# Changing a minibinder against a YdhG-like protein

Our target was a YdhG-like domain-containing protein from Emticicia.

Target sequence: MMEKNIAVKDIDSYLSFVPEKERIALEELRQQILDLVPDAEEVISYMIPTFKYKGALVGFGYYKTHLSFYFMSSGLRGHFGQDLVGYKHEGSTIHFTADNPLPAEVIRKIVLARIMENEEKAAKKLRVKQAKVIKNKE

Starting minibinder sequence: QFLTPKEIYERMVEALDKVPEEEKAEILKKADEMNLTYQQKFEYLEFIFPDKVEEFLDKFENQ

Backbone model:
């Protein structure tokens, strides 16, 4: 029986409501992400398990018919098509199941690409802030 | 023409036609349960599906 959607505080709480088979698959995905990004902050954003590293990085969701991996990037749309043969995917969302988990190499490629995007955005933001400080020295 | 935040959100939801219906329904249900304004609901979709929101907004620029 699916419990009512209760406001969850963290990823542990979210996963506690997921059936065991799917929970194990999502905990493996969670660990793979944390292995790649030890400094990631785990949060629930808009009731979505989300990993943050210099901004929103990736996330996942549980649904009765599938699991979703969200890589949260319009700029990388279409970049992983060859890597995703055998998986339903659309834009920045990849669908998988506990019986057909995402390969570790695919997860690695996506997460590393997202890290690079977030680091580039953060570096650009710092340069803009520094330019404003220099301008204010008149 | 001027669209209200509700009308913009509703058109964006229609653009999620390739999202599995169960996933879309759950996302929309959660937005309602959080009592989000229509602008916040739009931002919620942008958080999850930034590619689809970008595509949607580009259509307004190319009219």
């Amino acid at each position: 029986m699916m419990e009512k959607n209760i406001a969850v505080k963290d990823i542990d709480s979210y996963l506690s409501f997921v059936p065991e088979k799917e929970r194990i698959a999502l905990e493996e995905l969670r660990q793979q992400i944390l292995d790649l990004v030890p400094d990631a902050e785990e949060v629930i954003s808009y009731m979505i398990p989300t990993f943050k590293y210099k901004g929103a990085l990736v996330g996942f969701g549980y649904y009765k018919t599938h699991l979703s991996f969200y890589f949260m990037s319009s700029g990388l749309r279409g970049h992983f098509g060859q890597d995703l043969v055998g998986y339903k995917h659309e834009g920045s969302t990849i669908h998988f199941t506990a019986d057909n988990p995402l390969p570790a190499e695919v997860i690695r490629k996506i997460v590393l690409a997202r890290i690079m995007e977030n680091e580039e955005k953060a570096a650009k933001k710092l340069r803009v802030k520094q330019a404003k400080v220099i301008k204010n020295k008149e | 023409q001027f669209l209200t935040p509700k009308e913009i959100y509703e058109r964006m939801v229609e653009a999620l036609d390739k999202v599995p219906e169960e996933e879309k329904a759950e996302i929309l249900k959660k937005a309602d349960e959080m009592n989000l304004t229509y602008q916040q609901k739009f931002e919620y979709l942008e958080f999850i599906f930034p590619d689809k929101v970008e595509e949607f907004l580009d259509k307004f620029e190319n009219q």

All the structures and binding effects described here came from prediction rather than measurement.

## Trial 1: leucine in place of Lys30, glutamate in place of Asp51

The binder first received leucine in place of Lys30 and glutamate in place of Asp51, and computed binding stayed about level. Lys30, in helix 2, had rested against target Met47. Asp51, in helix 4, had hydrogen-bonded to target Arg77 and Ser92. The variant could not be placed reliably, so its contacts were unknown. The starting design remained the baseline, meaning the best design so far.

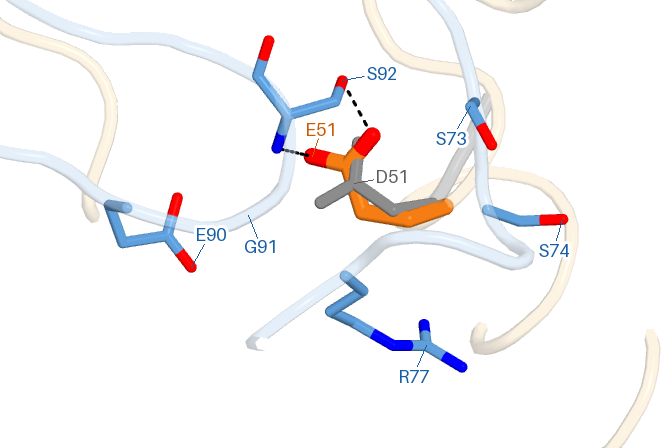
Glutamate (orange) in place of binder Asp51 (gray), with target residues including Ser74, Arg77 and Ser92 in blue. Here and below, any dashes link polar atoms that lie close in one sampled model; the text follows the consensus of the predictions, so the two can differ.

## Trial 2: alanine in place of Ile27

With alanine in place of Ile27, computed binding went down. This helix 2 isoleucine had only grazed target Tyr63 and Tyr70, and the variant's position was uncertain, so the contacts explained little. Perhaps the larger side chain had supported the binder's own fold. Isoleucine stayed.

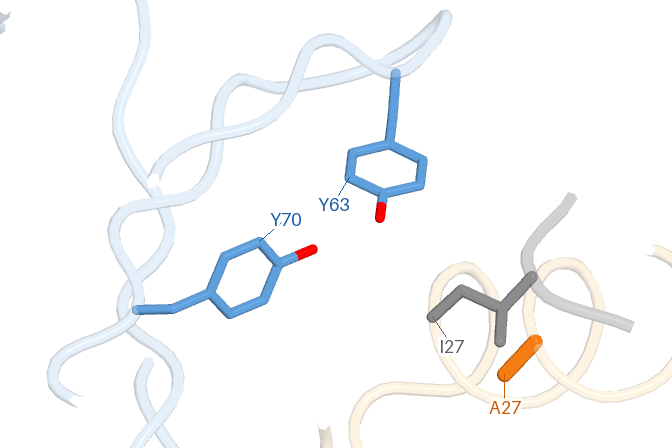
Alanine in place of binder Ile27, with target Tyr63 and Tyr70.

## Trial 3: glycine in place of Lys18

Glycine in place of Lys18 sent computed binding down, and the change was dropped. The lysine had reached from a binder loop to lie against target Glu90. No dependable arrangement emerged for the variant, but losing a positive side chain beside that acid, or loosening the loop, could have been costly.

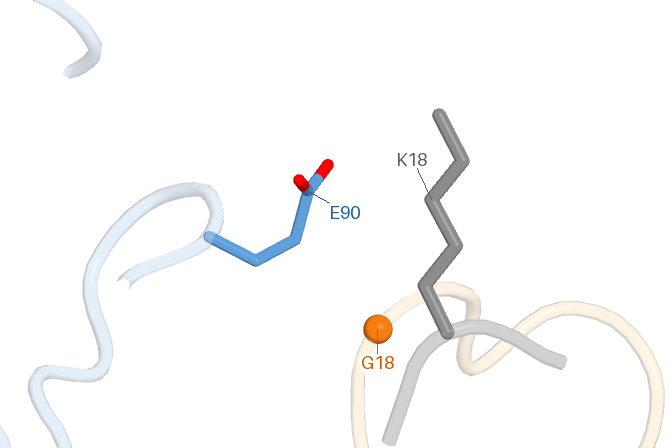
Glycine in place of binder Lys18, with target Glu90.

## Trial 4: tyrosine in place of Glu23, glutamine in place of Met34

Next came tyrosine in place of Glu23 and glutamine in place of Met34, both in helix 2. Computed binding went down. Glu23 had hydrogen-bonded to target His66, Ser68, Tyr70 and His95, a network that a bulky tyrosine seemed unlikely to reproduce. Met34 had offered a nonpolar surface to target Tyr46 and Met47. The new contacts were unresolved, either change could have been responsible, and neither was kept.

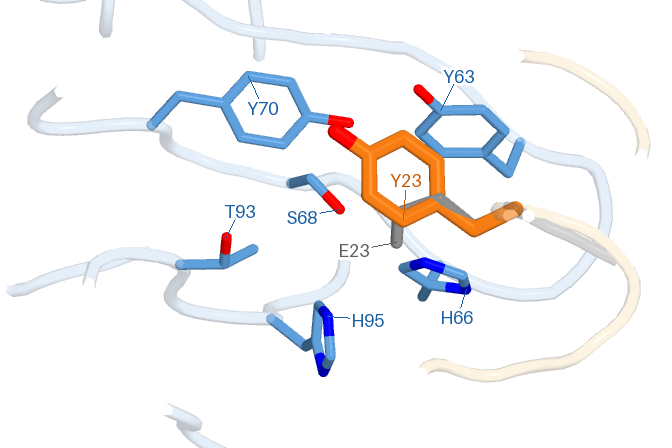
Tyrosine in place of binder Glu23, overlaid on the earlier design's pose, with target Tyr63, His66, Ser68, Tyr70, Thr93 and His95.

## Trial 5: leucine in place of Ile48

With leucine in place of the binder's Ile48, in helix 3, computed binding went up. Both side chains nestled against the target's own Ile48 and its Tyr70. Leucine has the same size but branches farther from the backbone, which may have suited this hydrophobic patch. Elsewhere, binder Lys52 gained packing against target Glu90, and binder Glu22 lost a hydrogen bond to target Thr65. This became the baseline.

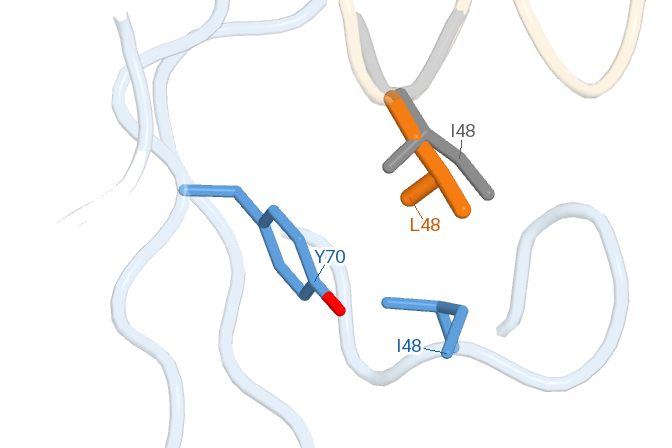
Leucine in place of binder Ile48, with target Ile48 and Tyr70.

## Trial 6: asparagine in place of Gln40

Asparagine in place of Gln40 left computed binding about where it was. Either amide, sitting in helix 3, only brushed target Tyr46, so shortening the side chain apparently had little to disturb. The baseline kept glutamine.

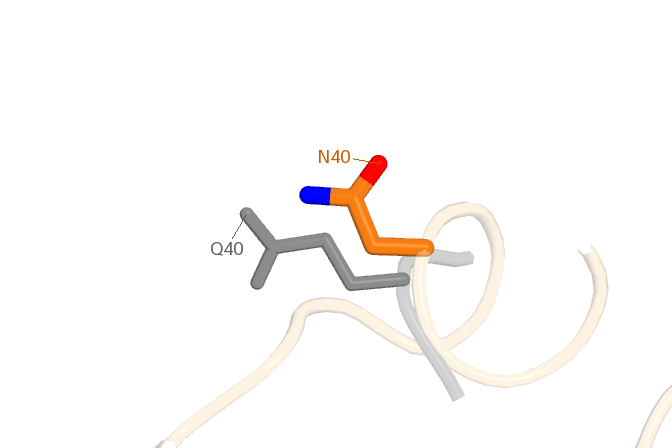
Asparagine in place of binder Gln40, with no target residue near enough to draw.

## Trial 7: glutamate in place of Lys18, phenylalanine in place of Leu48

This trial paired glutamate in place of Lys18 with phenylalanine in place of Leu48, and computed binding went down sharply. The variant had no trustworthy placement, but the old contacts suggested two explanations. A negative charge at position 18 might have repelled target Glu90, and a rigid ring might have crowded target Ile48 and Tyr70. The effects could not be separated, and both changes were discarded.

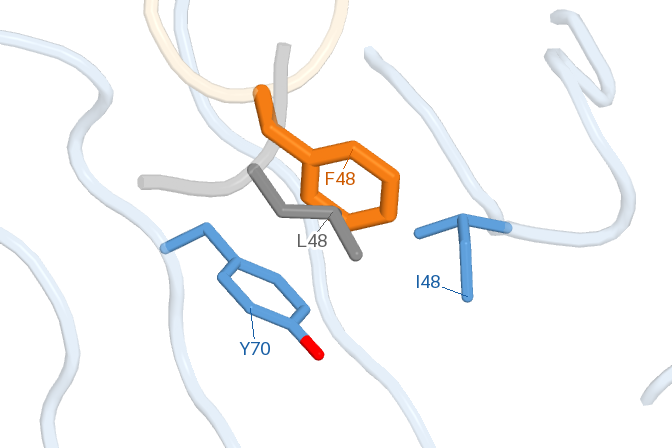
Phenylalanine in place of binder Leu48, with target Ile48 and Tyr70.

## Trial 8: arginine in place of Lys29, leucine in place of Glu33

Helix 2 received arginine in place of Lys29 and leucine in place of Glu33, and computed binding went up. Neither old residue had touched the target consistently. Now Arg29 skimmed target Asn5, Leu33 lay against target Met47, and binder Lys30 gained a hydrogen bond to that methionine's backbone. Binder Lys52 lost its packing against target Glu90. Extra nonpolar cover for Met47 was a plausible benefit, though neither change was tested alone. Both entered the baseline.

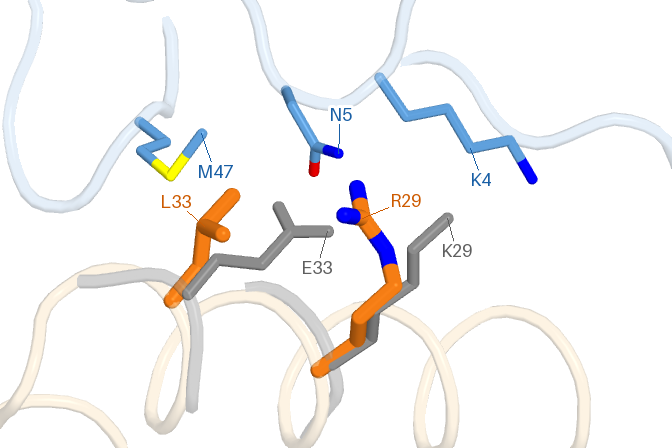
Leucine in place of binder Glu33 and arginine in place of Lys29, with target Lys4, Asn5 and Met47.

## Trial 9: arginine in place of Lys18, glutamine in place of Glu43

With arginine in place of Lys18 and glutamine in place of Glu43, computed binding held roughly steady. Arg18 stayed against target Glu90 and added a salt bridge, and binder Lys52 packed there again. Position 43, in helix 3, grazed target Tyr46 either way. Salt bridges compete with water, which may explain why the new one brought no evident gain. The baseline stood.

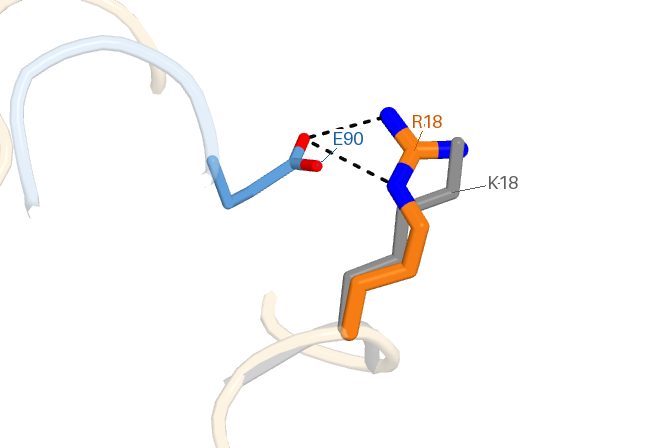
Arginine in place of binder Lys18, with target Glu90.

## Trial 10: glutamine in place of Leu33, tryptophan in place of Tyr44

Glutamine in place of Leu33, together with tryptophan in place of Tyr44, brought computed binding down. Position 33 shifted from target Met47 to target Ile6, and binder Lys30 lost its hydrogen bond to the Met47 backbone. In helix 3, tryptophan met target Tyr46 as tyrosine had. Binder Lys52 gained packing with target Glu90, and binder Glu54 a salt bridge with target Arg77. Poorer cover of Met47 or tryptophan's bulk may have outweighed those gains. Neither change was retained.

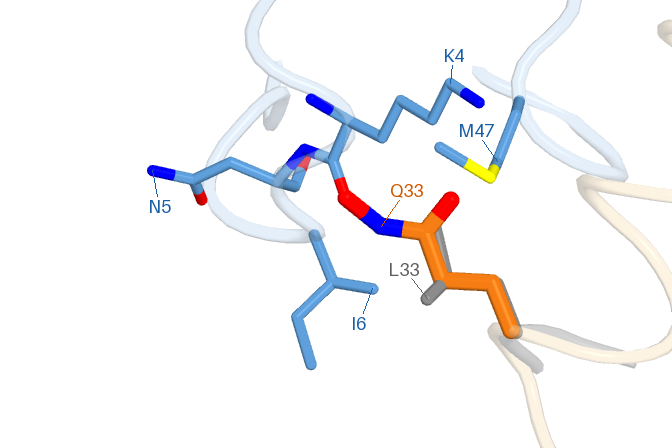
Glutamine in place of binder Leu33, with target Lys4, Asn5, Ile6 and Met47.

## Trial 11: isoleucine in place of Leu48

Isoleucine in place of Leu48 restored the starting residue, and computed binding went down. It still met target Ile48 and Tyr70, but neighboring binder Phe49 lost contact with Tyr70, while binder Glu22 gained contacts with target Tyr63 and Thr65. The comparison had now run in both directions, suggesting that side-chain shape mattered here. Leucine stayed.

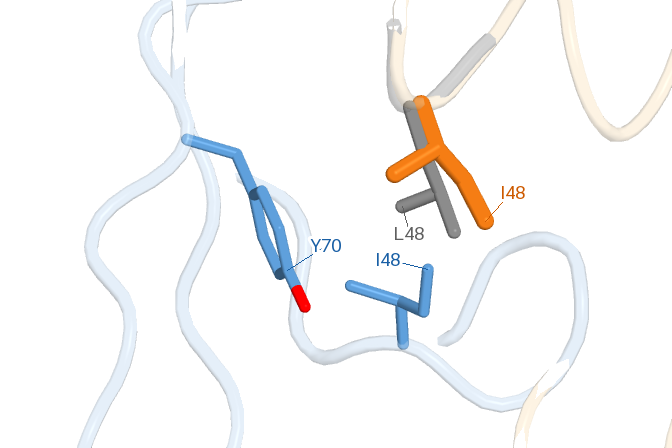
Isoleucine in place of binder Leu48, with target Ile48 and Tyr70.

## Trial 12: methionine in place of Tyr44

When helix 3 carried methionine in place of Tyr44, computed binding went up. Both residues leaned on target Tyr46, and binder Lys52 regained packing against target Glu90. That packing had come and gone regardless of outcome, so the contacts gave no clear explanation. A flexible methionine may simply have fitted the target's ring more comfortably. It joined the baseline.

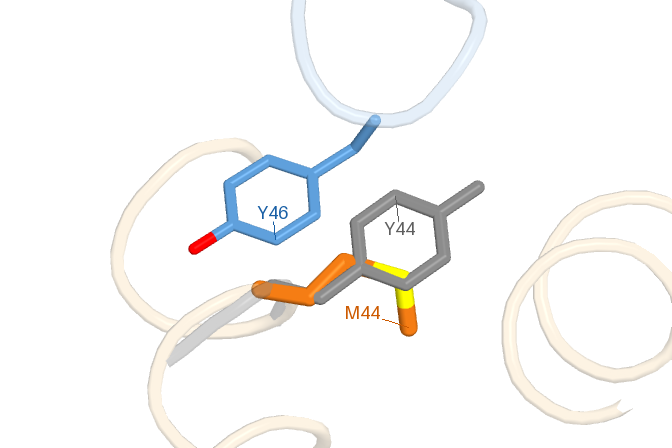
Methionine in place of binder Tyr44, with target Tyr46.

## Trial 13: aspartate in place of Glu22 and of Glu55

Two acids were shortened, with aspartate in place of both Glu22 and Glu55, and computed binding went up. In helix 2, Glu22 had merely rested on target Lys64. Asp22 lay against Lys64 and Thr65, hydrogen-bonding to both backbones and to the threonine side chain. In helix 4, Asp55 turned a glancing contact with target Arg77 into a salt bridge, while binder Lys52 lost its packing against target Glu90.

The shorter side chains probably positioned the same charges better, although their separate contributions were unknown. Both were carried into the baseline.

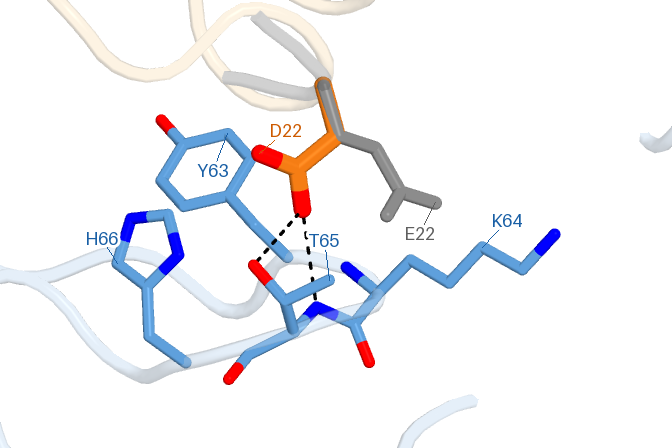
Aspartate in place of binder Glu22, with target Tyr63, Lys64, Thr65 and His66.

## Trial 14: glycine in place of Asn35

Glycine in place of Asn35 made little difference to computed binding. Neither residue in this binder loop made lasting contact with the target, which fitted the flat result. The baseline kept asparagine.

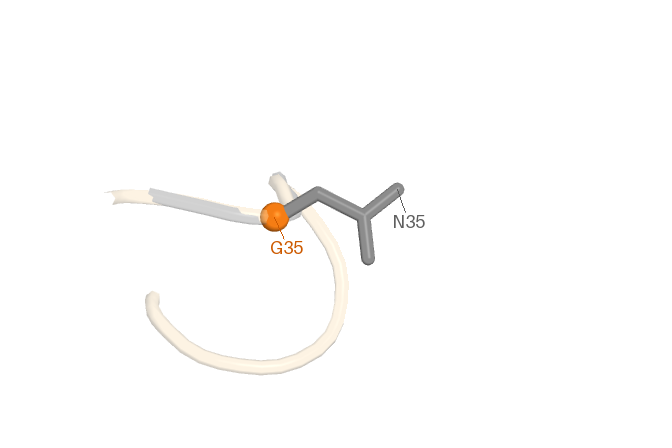
Glycine in place of binder Asn35, with no target residue close enough to show.

## Trial 15: serine in place of Thr4, leucine in place of Met34

With serine in place of Thr4 and leucine in place of Met34, computed binding was essentially unchanged. Position 4, in a loop, had no regular target partner before or after. Leucine took over methionine's contacts with target Tyr46 and Met47, apparently an even hydrophobic exchange. Neither change was adopted.

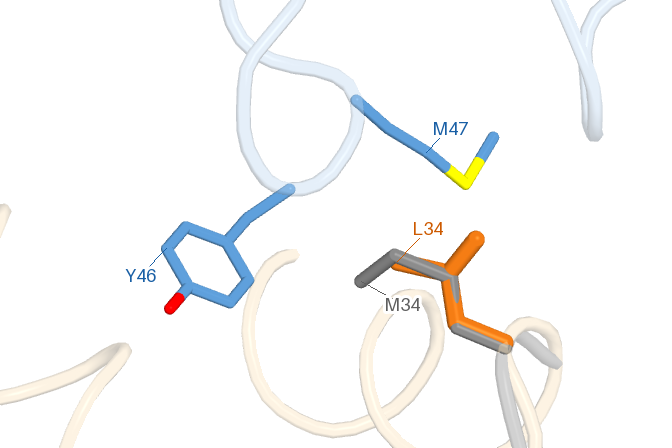
Leucine in place of binder Met34, with target Tyr46 and Met47.

## Trial 16: threonine in place of Asp17, aspartate in place of Glu43

Threonine in place of Asp17 and aspartate in place of Glu43 left computed binding about level. Loop position 17 formed no persistent target contact, and either acid at 43 scarcely reached target Tyr46. Shortening an acid seemed to offer little without a partner to engage. The baseline stayed as it was.

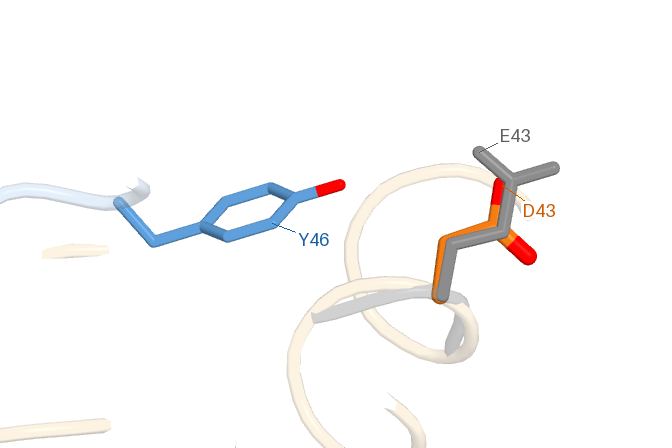
Aspartate in place of binder Glu43, with target Tyr46.

## Trial 17: leucine in place of Met34

Leucine in place of Met34 then appeared alone, and computed binding hardly moved. Contact with target Tyr46 and Met47 was preserved, supporting the idea that either nonpolar side chain could serve. Methionine remained in the baseline.

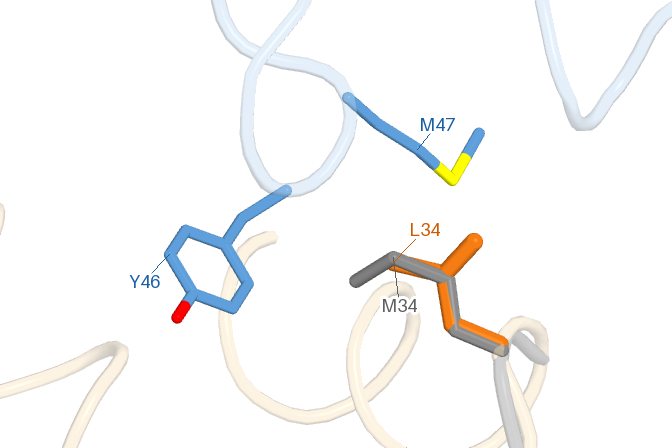
Leucine in place of binder Met34, shown beside target Tyr46 and Met47.

## Trial 18: isoleucine in place of Lys30, leucine in place of Met34

Isoleucine in place of Lys30 accompanied leucine in place of Met34, and computed binding remained about the same. Ile30 still touched target Met47 but could not make lysine's hydrogen bond to its backbone, while Leu34 again met target Tyr46 and Met47. That bond may have been worth little, or nonpolar packing may have compensated. The pair was not kept.

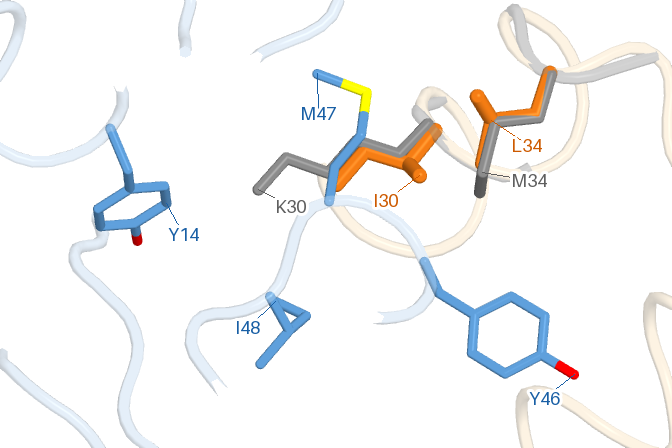
Isoleucine in place of binder Lys30 and leucine in place of Met34, with target Tyr14, Tyr46, Met47 and Ile48.

## The changes taken together

The best design overall was the baseline from trial 13, whose computed binding had gone up greatly from the start. Its new residues were Asp22, Arg29, Leu33, Met44, Leu48 and Asp55, and its interface was predicted with confidence.

Final sequence: QFLTPKEIYERMVEALDKVPEDEKAEILRKADLMNLTYQQKFEMLEFLFPDKVEDFLDKFENQ

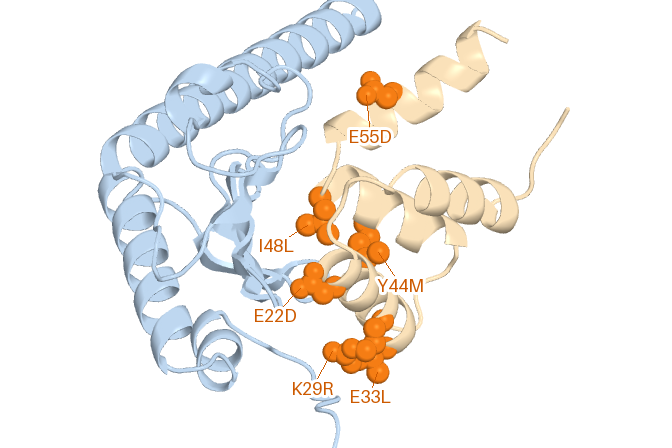
The whole final complex, with the target pale blue, the binder pale orange and the side chains that differ from the start as orange spheres.

So what did this target want from a binder? The predictions favored well-shaped nonpolar side chains over the target's Tyr46, Met47, Ile48 and Tyr70. On the binder, that meant leucine over isoleucine at 48, methionine over tyrosine at 44, and either methionine or leucine at 34. Binder Phe47, never varied, extended this surface toward target Met72. Arg29 and Leu33 were favored as a pair, although in the final model Arg29 lay against target Glu3 and Leu33 was no longer among the main contacts.

Around that patch, the predictions favored acids with well-placed partners. Binder Asp22, bonded to target Lys64 and Thr65, was favored together with Asp55, bridged to target Arg77. Binder Glu23 kept hydrogen bonds to target His66, Ser68 and Tyr70, as binder Asp51 did to target Ser92. Facing target Glu90, either lysine or arginine suited position 18.

The predictions argued against glycine at 18 and alanine at 27. They also disfavored three pairs whose members were not tested separately: tyrosine at 23 with glutamine at 34, glutamine at 33 with tryptophan at 44, and above all glutamate at 18 with phenylalanine at 48.